The target is an HPt (histidine-containing phosphotransfer) domain-containing protein from Alkalimonas.

Target sequence: MTESFESSIHGMPVLDLQVLQSFYGELTEEEITMILQRFYQEAGAYHQRLSQALAMQNVLDIIQMAHKLKSMAAITGAQQYSTLCIQIERRMREDAFDELDHLASYLSLMWQQLEQCIQARTSQKGQA

Starting nanobody, numbered sequentially along its chain: QVQLQESGGGLVQPGGSLRLSCAASGSTIGGNVMGWYRQDPGKGRELVALILPSGRTSYAGSVKGRFTISRDNAKNTVYLEMSSLKPEDTAVYYCNAKDLRLFQPPQHFWGQGTQVTVSS

Here is the predicted structure of the unmutated complex.
């Protein structure tokens, strides 16, 4: 994968609610917010473990945490984050360990954008 | 499989009050999102009131301040208290249960409906 993968990730939605509703069916705004808050709590623990594994260059932990996070994020509609987890897992399995610091920074950025998107929903009354 | 049974519908004059009940059997509903929906002929079902497992409630704008949803987990029952009823509230009212768990396919259950008619 080349430098174009970062371009394609930035072109994806941070959070695609149509994906979420495809998995769960038609949901009210309150149900969506409840699911997103629960996702943020559950996935947050794995995000922290992935970040630590990247910092320590623990390849097996990186693979395990990225694999789990890609699935959790995909079901929820967190497209940018899921795609980044796919790329991290693939690079580790291919022994492509260059740019680990860059991947860690990018992961933190994508998580922050996802967090902000979810927080904006919990602070609103359905109008933005 | 969860079965939902509504009751308490009927004919009432404008300004009147009714209490709808939704008794669940087959499974407990404490972890479910429970809701009341209503339907006019030829239209889709409209959300009226929702109660989350946390106890948080929300209401359609047209019923806010007049309707109250509540649940009694010990009786496995959800209620809709309706007051200041208007002819526009005339509809079939349906109880809904949604089991929304992370990363698992949801389960949805509907009751058979109960008619509410508000007319002079």
């Amino acid at each position: 994968m080349t430098e174009s993968f970062e371009s394609s990730i930035h072109g994806m939605p941070v959070l695609d609610l149509q994906v979420l509703q495809s998995f769960y069916g038609e949901l009210t705004e309150e149900e969506i917010t409840m699911i997103l808050q629960r996702f943020y709590q559950e996935a947050g623990a794995y995000h922290q473990r992935l970040s630590q594994a990247l910092a320590m260059q623990n390849v097996l932990d990186i693979i395990q945490m990225a694999h789990k996070l890609k699935s959790m994020a995909a079901i929820t509609g967190a497209q940018q984050y899921s795609t980044l987890c796919i790329q991290i897992e693939r690079r580790m399995r291919e022994d492509a360990f260059d740019e680990l610091d860059h991947l860690a920074s990018y992961l933190s950025l994508m998580w922050q954008q996802l967090e902000q998107c979810i927080q904006a929903r919990t602070s609103q009354k359905g109008q933005a | 499989q969860v079965q939902l049974q509504e009751s308490g519908g009927g004919l009432v004059q404008p300004g009147g009050s009714l209490r709808l009940s939704c008794a669940a059997s087959g499974s407990t509903i404490g972890g479910n999102v429970m809701g009341w929906y209503r339907q006019d002929p030829g239209k889709g079902r409209e959300l009226v009131a929702l109660i989350l497992p946390s106890g948080r409630t929300s209401y359609a704008g047209s019923v806010k301040g007049r309707f109250t949803i509540s649940r009694d987990n010990a009786k496995n029952t959800v209620y809709l208290e309706m007051s200041s009823l208007k002819p526009e509230d005339t509809a079939v009212y349906y109880c809904n249960a949604k089991d929304l768990r992370l990363f698992q396919p949801p389960q949805h259950f509907w009751g058979q409906g109960t008619q509410v008619t508000v007319s002079s």

All structures and binding effects described here are computed predictions, not measurements.

## Mutant 1: P106R

P106R makes the modelled interaction far weaker. In the starting design, which serves as the baseline, Pro106 of the binder's CDR3 loop rests against target Tyr24. The mutant has no reliable placement on the target. Trading a compact, rigid ring for a long, charged chain probably costs both the aromatic contact and some control of loop shape.

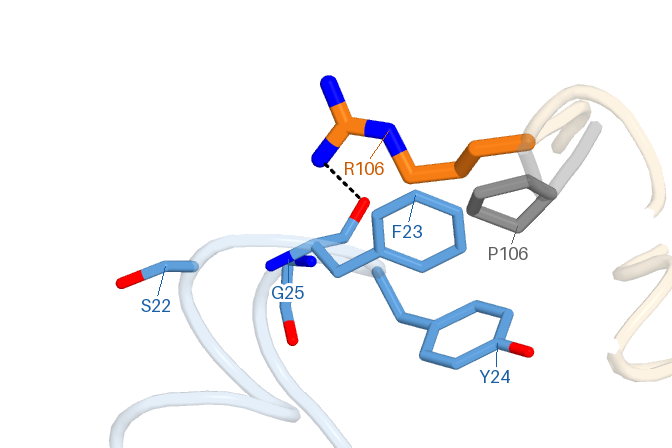
P106R near target Phe23 and Tyr24, with the old side chain gray, the new one orange and target residues blue. Throughout, dashed lines are the polar contacts of just the one model drawn; the description keeps to bonds found in a majority of the models.

## Mutant 2: L102M

With L102M, the nanobody is predicted to bind more weakly. Leu102 in CDR3 lies against target Arg38, Phe39 and Glu42, along a helix. Methionine keeps the first two but meets Ile35 instead of Glu42. Both side chains are hydrophobic, so leucine's branched shape may simply fit better.

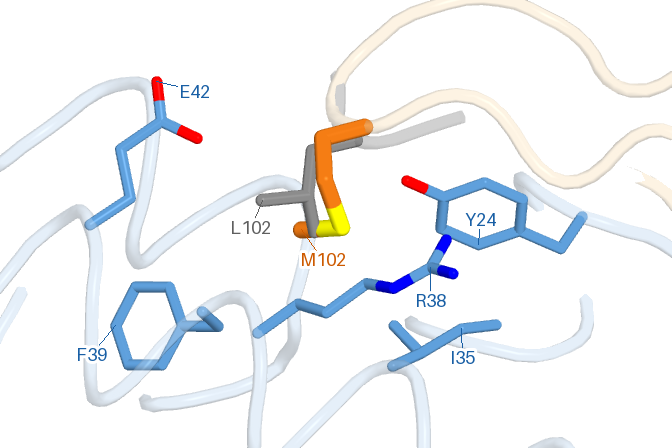
L102M beside target Ile35, Arg38, Phe39 and Glu42.

## Mutant 3: P105E

P105E yields a poorer predicted binder. Proline and glutamate alike only graze target Phe23 from this CDR3 position, so the contacts do not explain the loss. Proline may help by stiffening the loop.

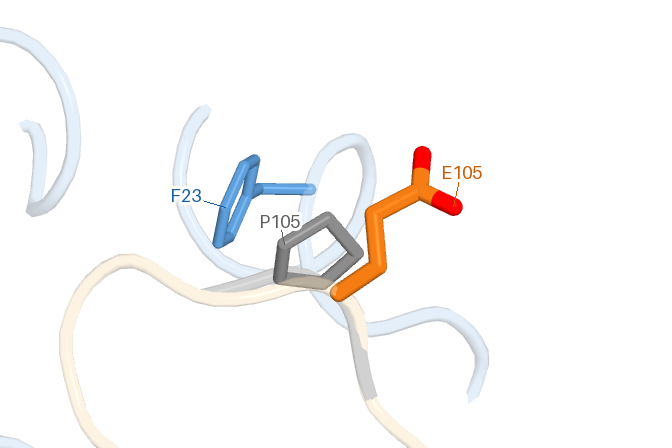
P105E next to target Phe23.

## Mutant 4: S54D+F103Y+Q104E

S54D+F103Y+Q104E is predicted to bind much more weakly. In the baseline, Phe103 of CDR3 nestles against target Phe39, Met72 and Ile75 and makes a backbone hydrogen bond to target Tyr24. Binder Gln104 brushes target Phe23 and Tyr24, while Ser54 in CDR2 has no lasting partner.

No dependable complex emerges for the mutant. Tyrosine's hydroxyl may suit the nonpolar patch poorly, or the added acids may be repelled by a glutamate-rich site, but these effects cannot be separated.

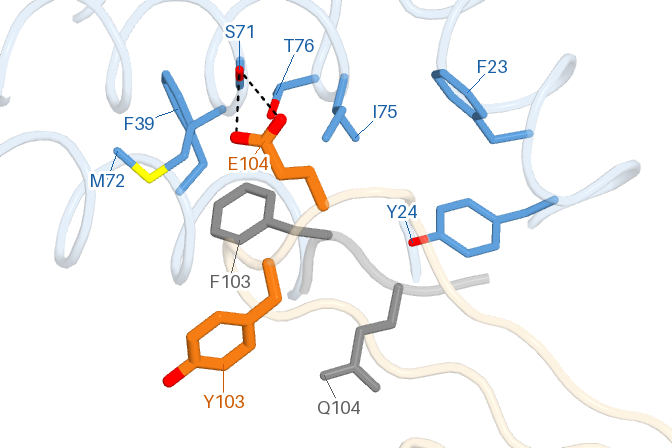
F103Y+Q104E with target Phe23, Tyr24, Phe39, Met72 and Ile75.

## Mutant 5: F103V

The modelled interaction gets far weaker with F103V alone. Valine is hydrophobic but probably too short to span target Phe39, Met72 and Ile75 as the phenyl ring does. This single CDR3 swap is enough to leave the binding arrangement uncertain.

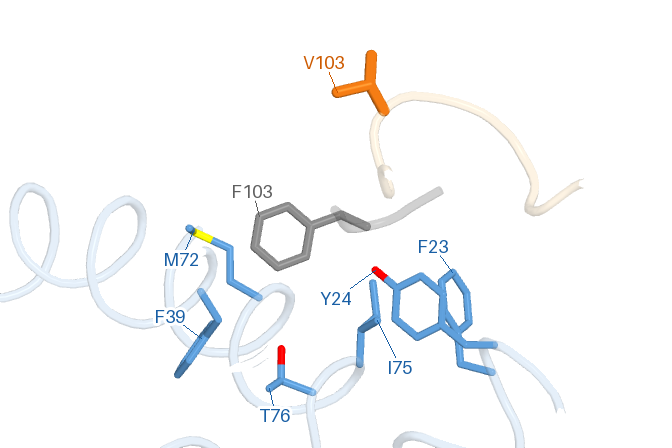
F103V overlaid on the baseline's pose, near target Phe39, Met72 and Ile75.

## Mutant 6: F103L

F103L is a poorer predicted binder than the baseline. Leucine still reaches target Met72 and Ile75 and adds Ser71, but it loses Phe39 and the backbone hydrogen bond to Tyr24. The penalty is smaller than valine's, suggesting that a longer aliphatic chain replaces part of what the aromatic ring provides.

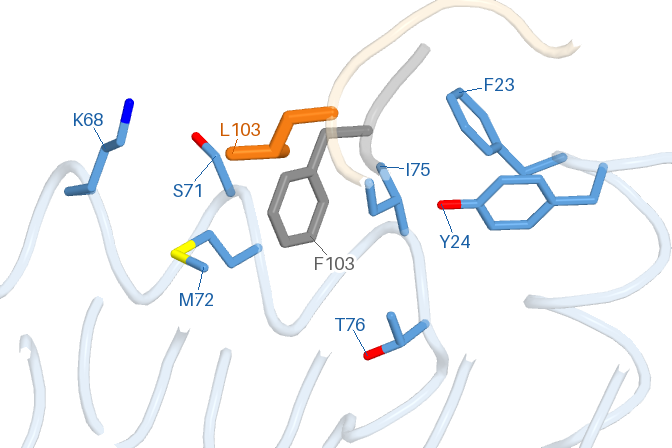
F103L among target Tyr24, Ser71, Met72 and Ile75.

## Mutant 7: L50R+S58I+F103L

L50R+S58I+F103L greatly weakens the modelled interaction. In the baseline's CDR2, Leu50 lies against target Thr28 and Glu31, and Ser58 against target Glu30. The mutant finds no convincing orientation. It fares worse than F103L alone, which suggests that one or both CDR2 swaps add harm, even though arginine could in principle pair with the nearby acids.

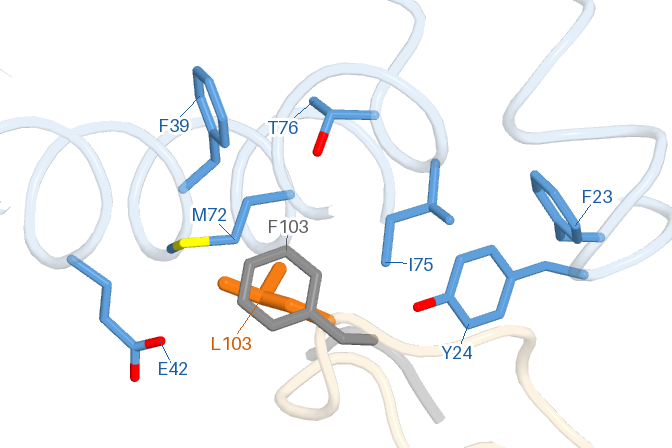
The F103L swap of this mutant, with target Phe39, Met72 and Ile75.

## Mutant 8: R56K

R56K is predicted to bind more tightly and becomes the baseline. Arg56 in CDR2 sits close to target Lys125, putting like charges together. Lys56 makes no persistent contact with the target. Since lysine is also positive, the benefit plausibly comes from moving the charge away and easing repulsion.

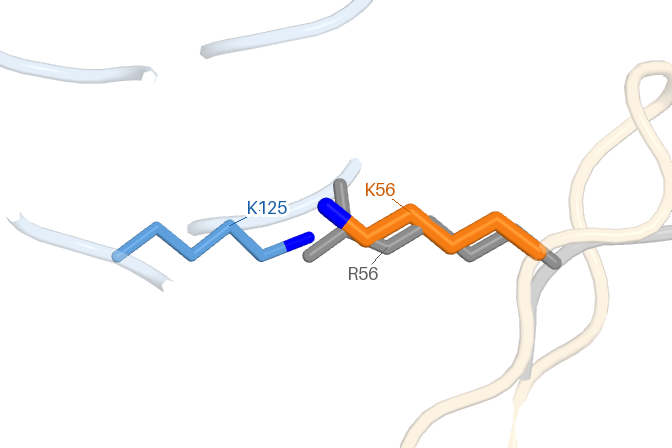
R56K and target Lys125.

## Mutant 9: L52F+L100Y+L102N+F103T

A far poorer predicted binder results from L52F+L100Y+L102N+F103T. In the baseline, Leu52 of CDR2 touches target Met34, and Leu100 of CDR3 lies among target Leu27, Glu31, Met34 and Ile35. Binder Leu102 and Phe103 continue this nonpolar surface around target Phe39.

The mutant cannot be placed with any certainty. Larger rings at 52 and 100 may crowd the helix, while polar residues at 102 and 103 probably give up hydrophobic burial.

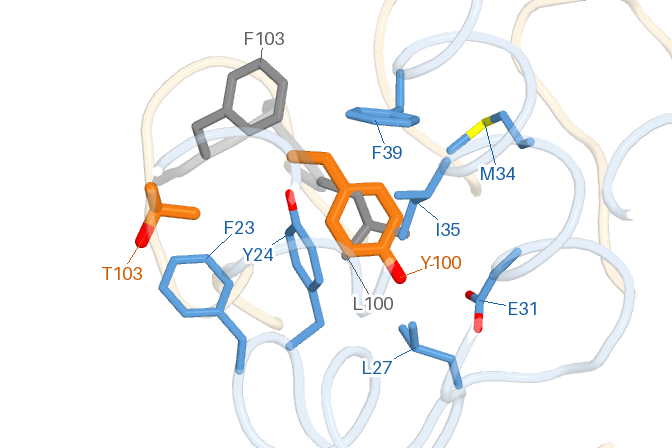
L100Y+F103T overlaid on the baseline's pose, near target Leu27, Glu31, Met34 and Phe39.

## Mutant 10: P53A+R101K+L102I

With P53A+R101K+L102I, the modelled interaction gets much weaker. Ala53 in CDR2 loses proline's contact with target Met34. In CDR3, Ile102 holds target Phe39 but lets go of Arg38 and Glu42, while Lys101 preserves the backbone hydrogen bond to target Tyr24. Elsewhere, binder Leu100 loses target Ile35 and binder Leu50 picks up target Glu30. Thinner packing along the helix is a likely cause, though no swap is isolated.

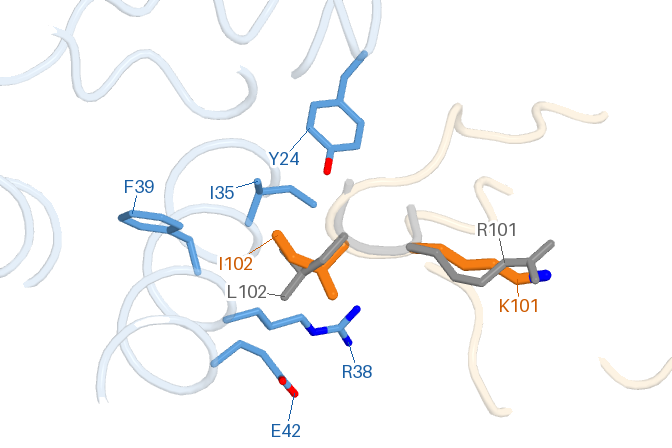
R101K+L102I with target Tyr24, Arg38, Phe39 and Glu42.

## Mutant 11: S58R+K98R+F103V

S58R+K98R+F103V is predicted to bind far more weakly. The baseline's Lys98 in CDR3 forms a salt bridge with target Glu31, and its Ser58 meets target Glu30. The mutant gives no trustworthy structure of the complex. Because F103V does comparable damage alone, little can be inferred about either arginine.

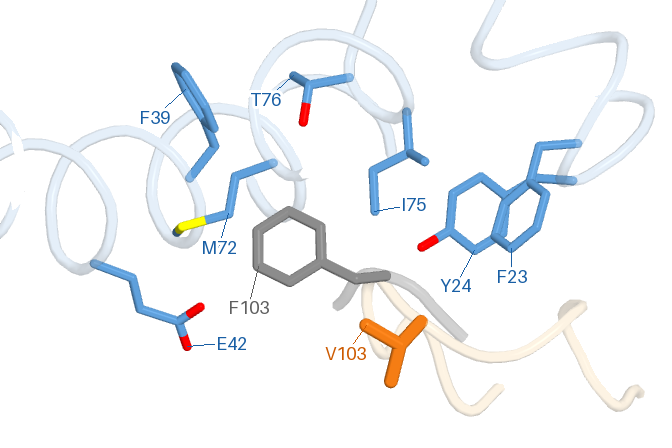
The F103V swap of this mutant, beside target Phe39, Met72 and Ile75.

## Mutant 12: N32L+R101K+Q104E+Q107K

N32L+R101K+Q104E+Q107K makes the modelled interaction stronger, and all four swaps join R56K in the baseline. The contacts offer no clear reason. Binder positions 32 in CDR1 and 107 in CDR3 have no regular partner before or after. Lys101 keeps the backbone hydrogen bond to target Tyr24, and Glu104 skims target Phe23 and Tyr24 as glutamine does.

R101K and Q104E also occur in much poorer predicted binders, so a combination's result need not apply to each of its members.

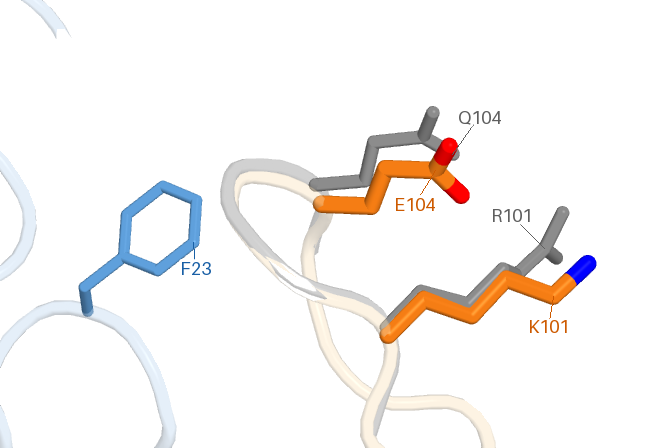
R101K+Q104E near target Phe23.

## Mutant 13: L50S+L100H+F103W+E104Q

L50S+L100H+F103W+E104Q gives a poorer predicted binder. Hydrogen bonds appear from binder His100 to target Glu31 and, through backbone, to Arg38. Binder Trp103 bonds to target Glu42 while still covering the hydrophobic patch, and binder Ser58 trades packing against target Glu30 for a hydrogen bond.

However, Ser50 loses target Glu31 and scarcely reaches Thr28, His100 loses target Leu27, and binder Pro53 leaves target Met34. The backbone bonds from positions 101 and 103 to target Tyr24 disappear, while Gln104 stays peripheral. The new polar bonds, which must compete with water, apparently fail to repay these losses.

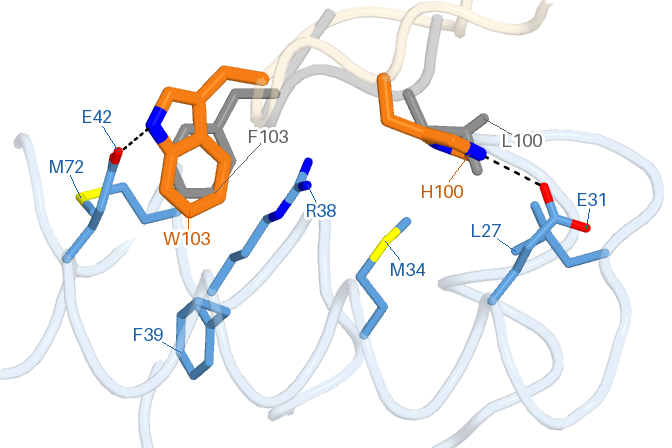
L100H+F103W with target Glu31, Met34, Arg38, Phe39 and Glu42.

## Mutant 14: T28S+G30S+S54N

T28S+G30S+S54N is a better predicted binder and is carried forward as the baseline. Binder positions 28 and 30 in CDR1 and 54 in CDR2 make no sustained target contact in either version.

The contacts shift elsewhere: binder Leu100 gains target Tyr24, and binder Leu102 gains target Ile35. Binder Val33 leaves target Glu31 and Met34, and binder Lys98 loses its packing against Glu31 but keeps the salt bridge. The swaps may act indirectly by adjusting how the loops sit.

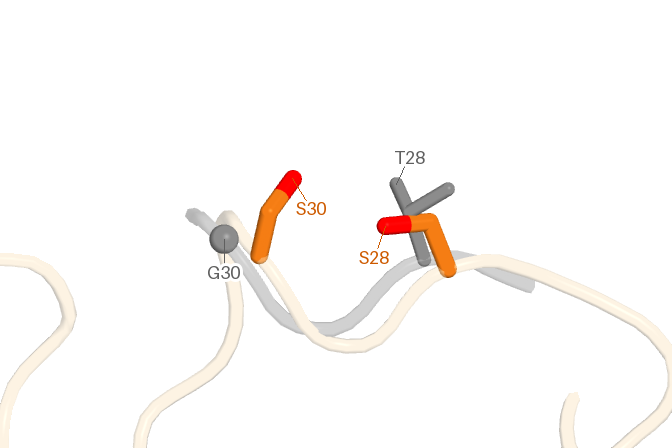
T28S+G30S, with no target residue near enough to draw.

## Mutant 15: P106V

The nanobody is predicted to bind more weakly with P106V. Valine makes only glancing contact with target Tyr24, where proline lies snugly. Binder Lys101 regains a backbone hydrogen bond to Tyr24 that the current baseline lacks, but this does not appear to compensate. With both valine and arginine falling short, proline's ring shape and backbone restraint probably matter.

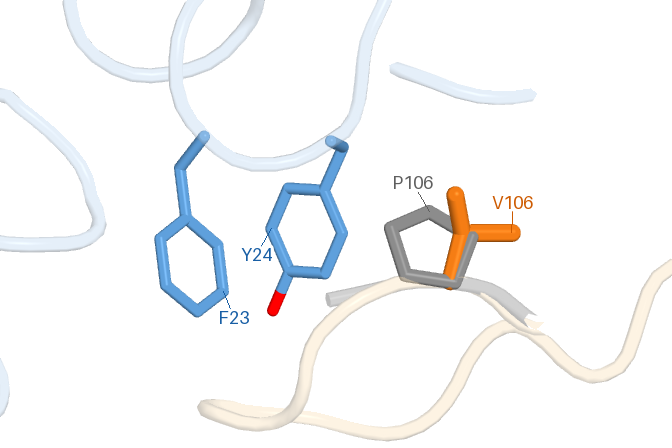
P106V beside target Phe23 and Tyr24.

## Mutant 16: T57N+K98N+P106L

T57N+K98N+P106L leaves the modelled interaction far weaker. Thr57 in CDR2 only lightly meets target Glu30, but K98N removes the charge that pairs with target Glu31, and P106L removes the ring that lies on target Tyr24. Those two swaps are plausible causes, although the mutant has no well-defined bound geometry to confirm this.

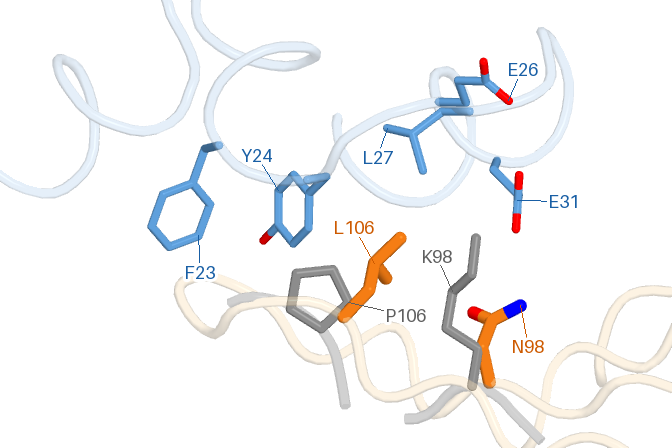
K98N+P106L with target Tyr24, Leu27 and Glu31.

## What the target wants

The best design is mutant 14, a far better predicted binder than the start, with a confidently modelled interface. It carries T28S+G30S+N32L+S54N+R56K+R101K+Q104E+Q107K.

Final sequence: QVQLQESGGGLVQPGGSLRLSCAASGSSISGLVMGWYRQDPGKGRELVALILPNGKTSYAGSVKGRFTISRDNAKNTVYLEMSSLKPEDTAVYYCNAKDLKLFEPPKHFWGQGTQVTVSS

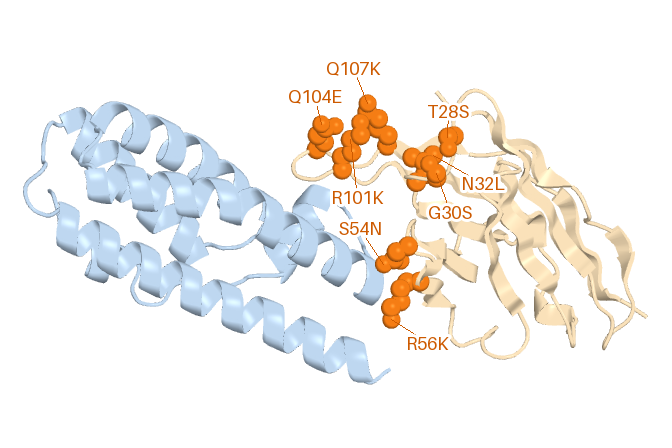
The whole final complex, with the target pale blue, the binder pale orange and side chains that differ from the start as orange spheres.

The predictions favor a largely hydrophobic CDR3 laid against the target's helices. Binder Phe103 supplies a plain aromatic ring for target Phe39, Met72 and Ile75, plus a backbone hydrogen bond to Tyr24. Leucines at binder positions 100 and 102 cover the surface from target Tyr24 to Glu42, and prolines at 105 and 106 meet target Phe23 and Tyr24.

Around this core, the models favor a positive Lys98 opposite target Glu31. In CDR2, nonpolar Leu50 and Leu52 cover target Thr28, Glu30, Glu31 and Met34, and the small, polar Ser58 hydrogen-bonds to Glu30.

The predictions argue against shrinking Phe103, reshaping Leu102, replacing either CDR3 proline, trading packing for polar contacts, or holding a positive charge close to target Lys125. The predicted gains all come from swaps at or beyond the edge of the interface, with the core side chains left intact.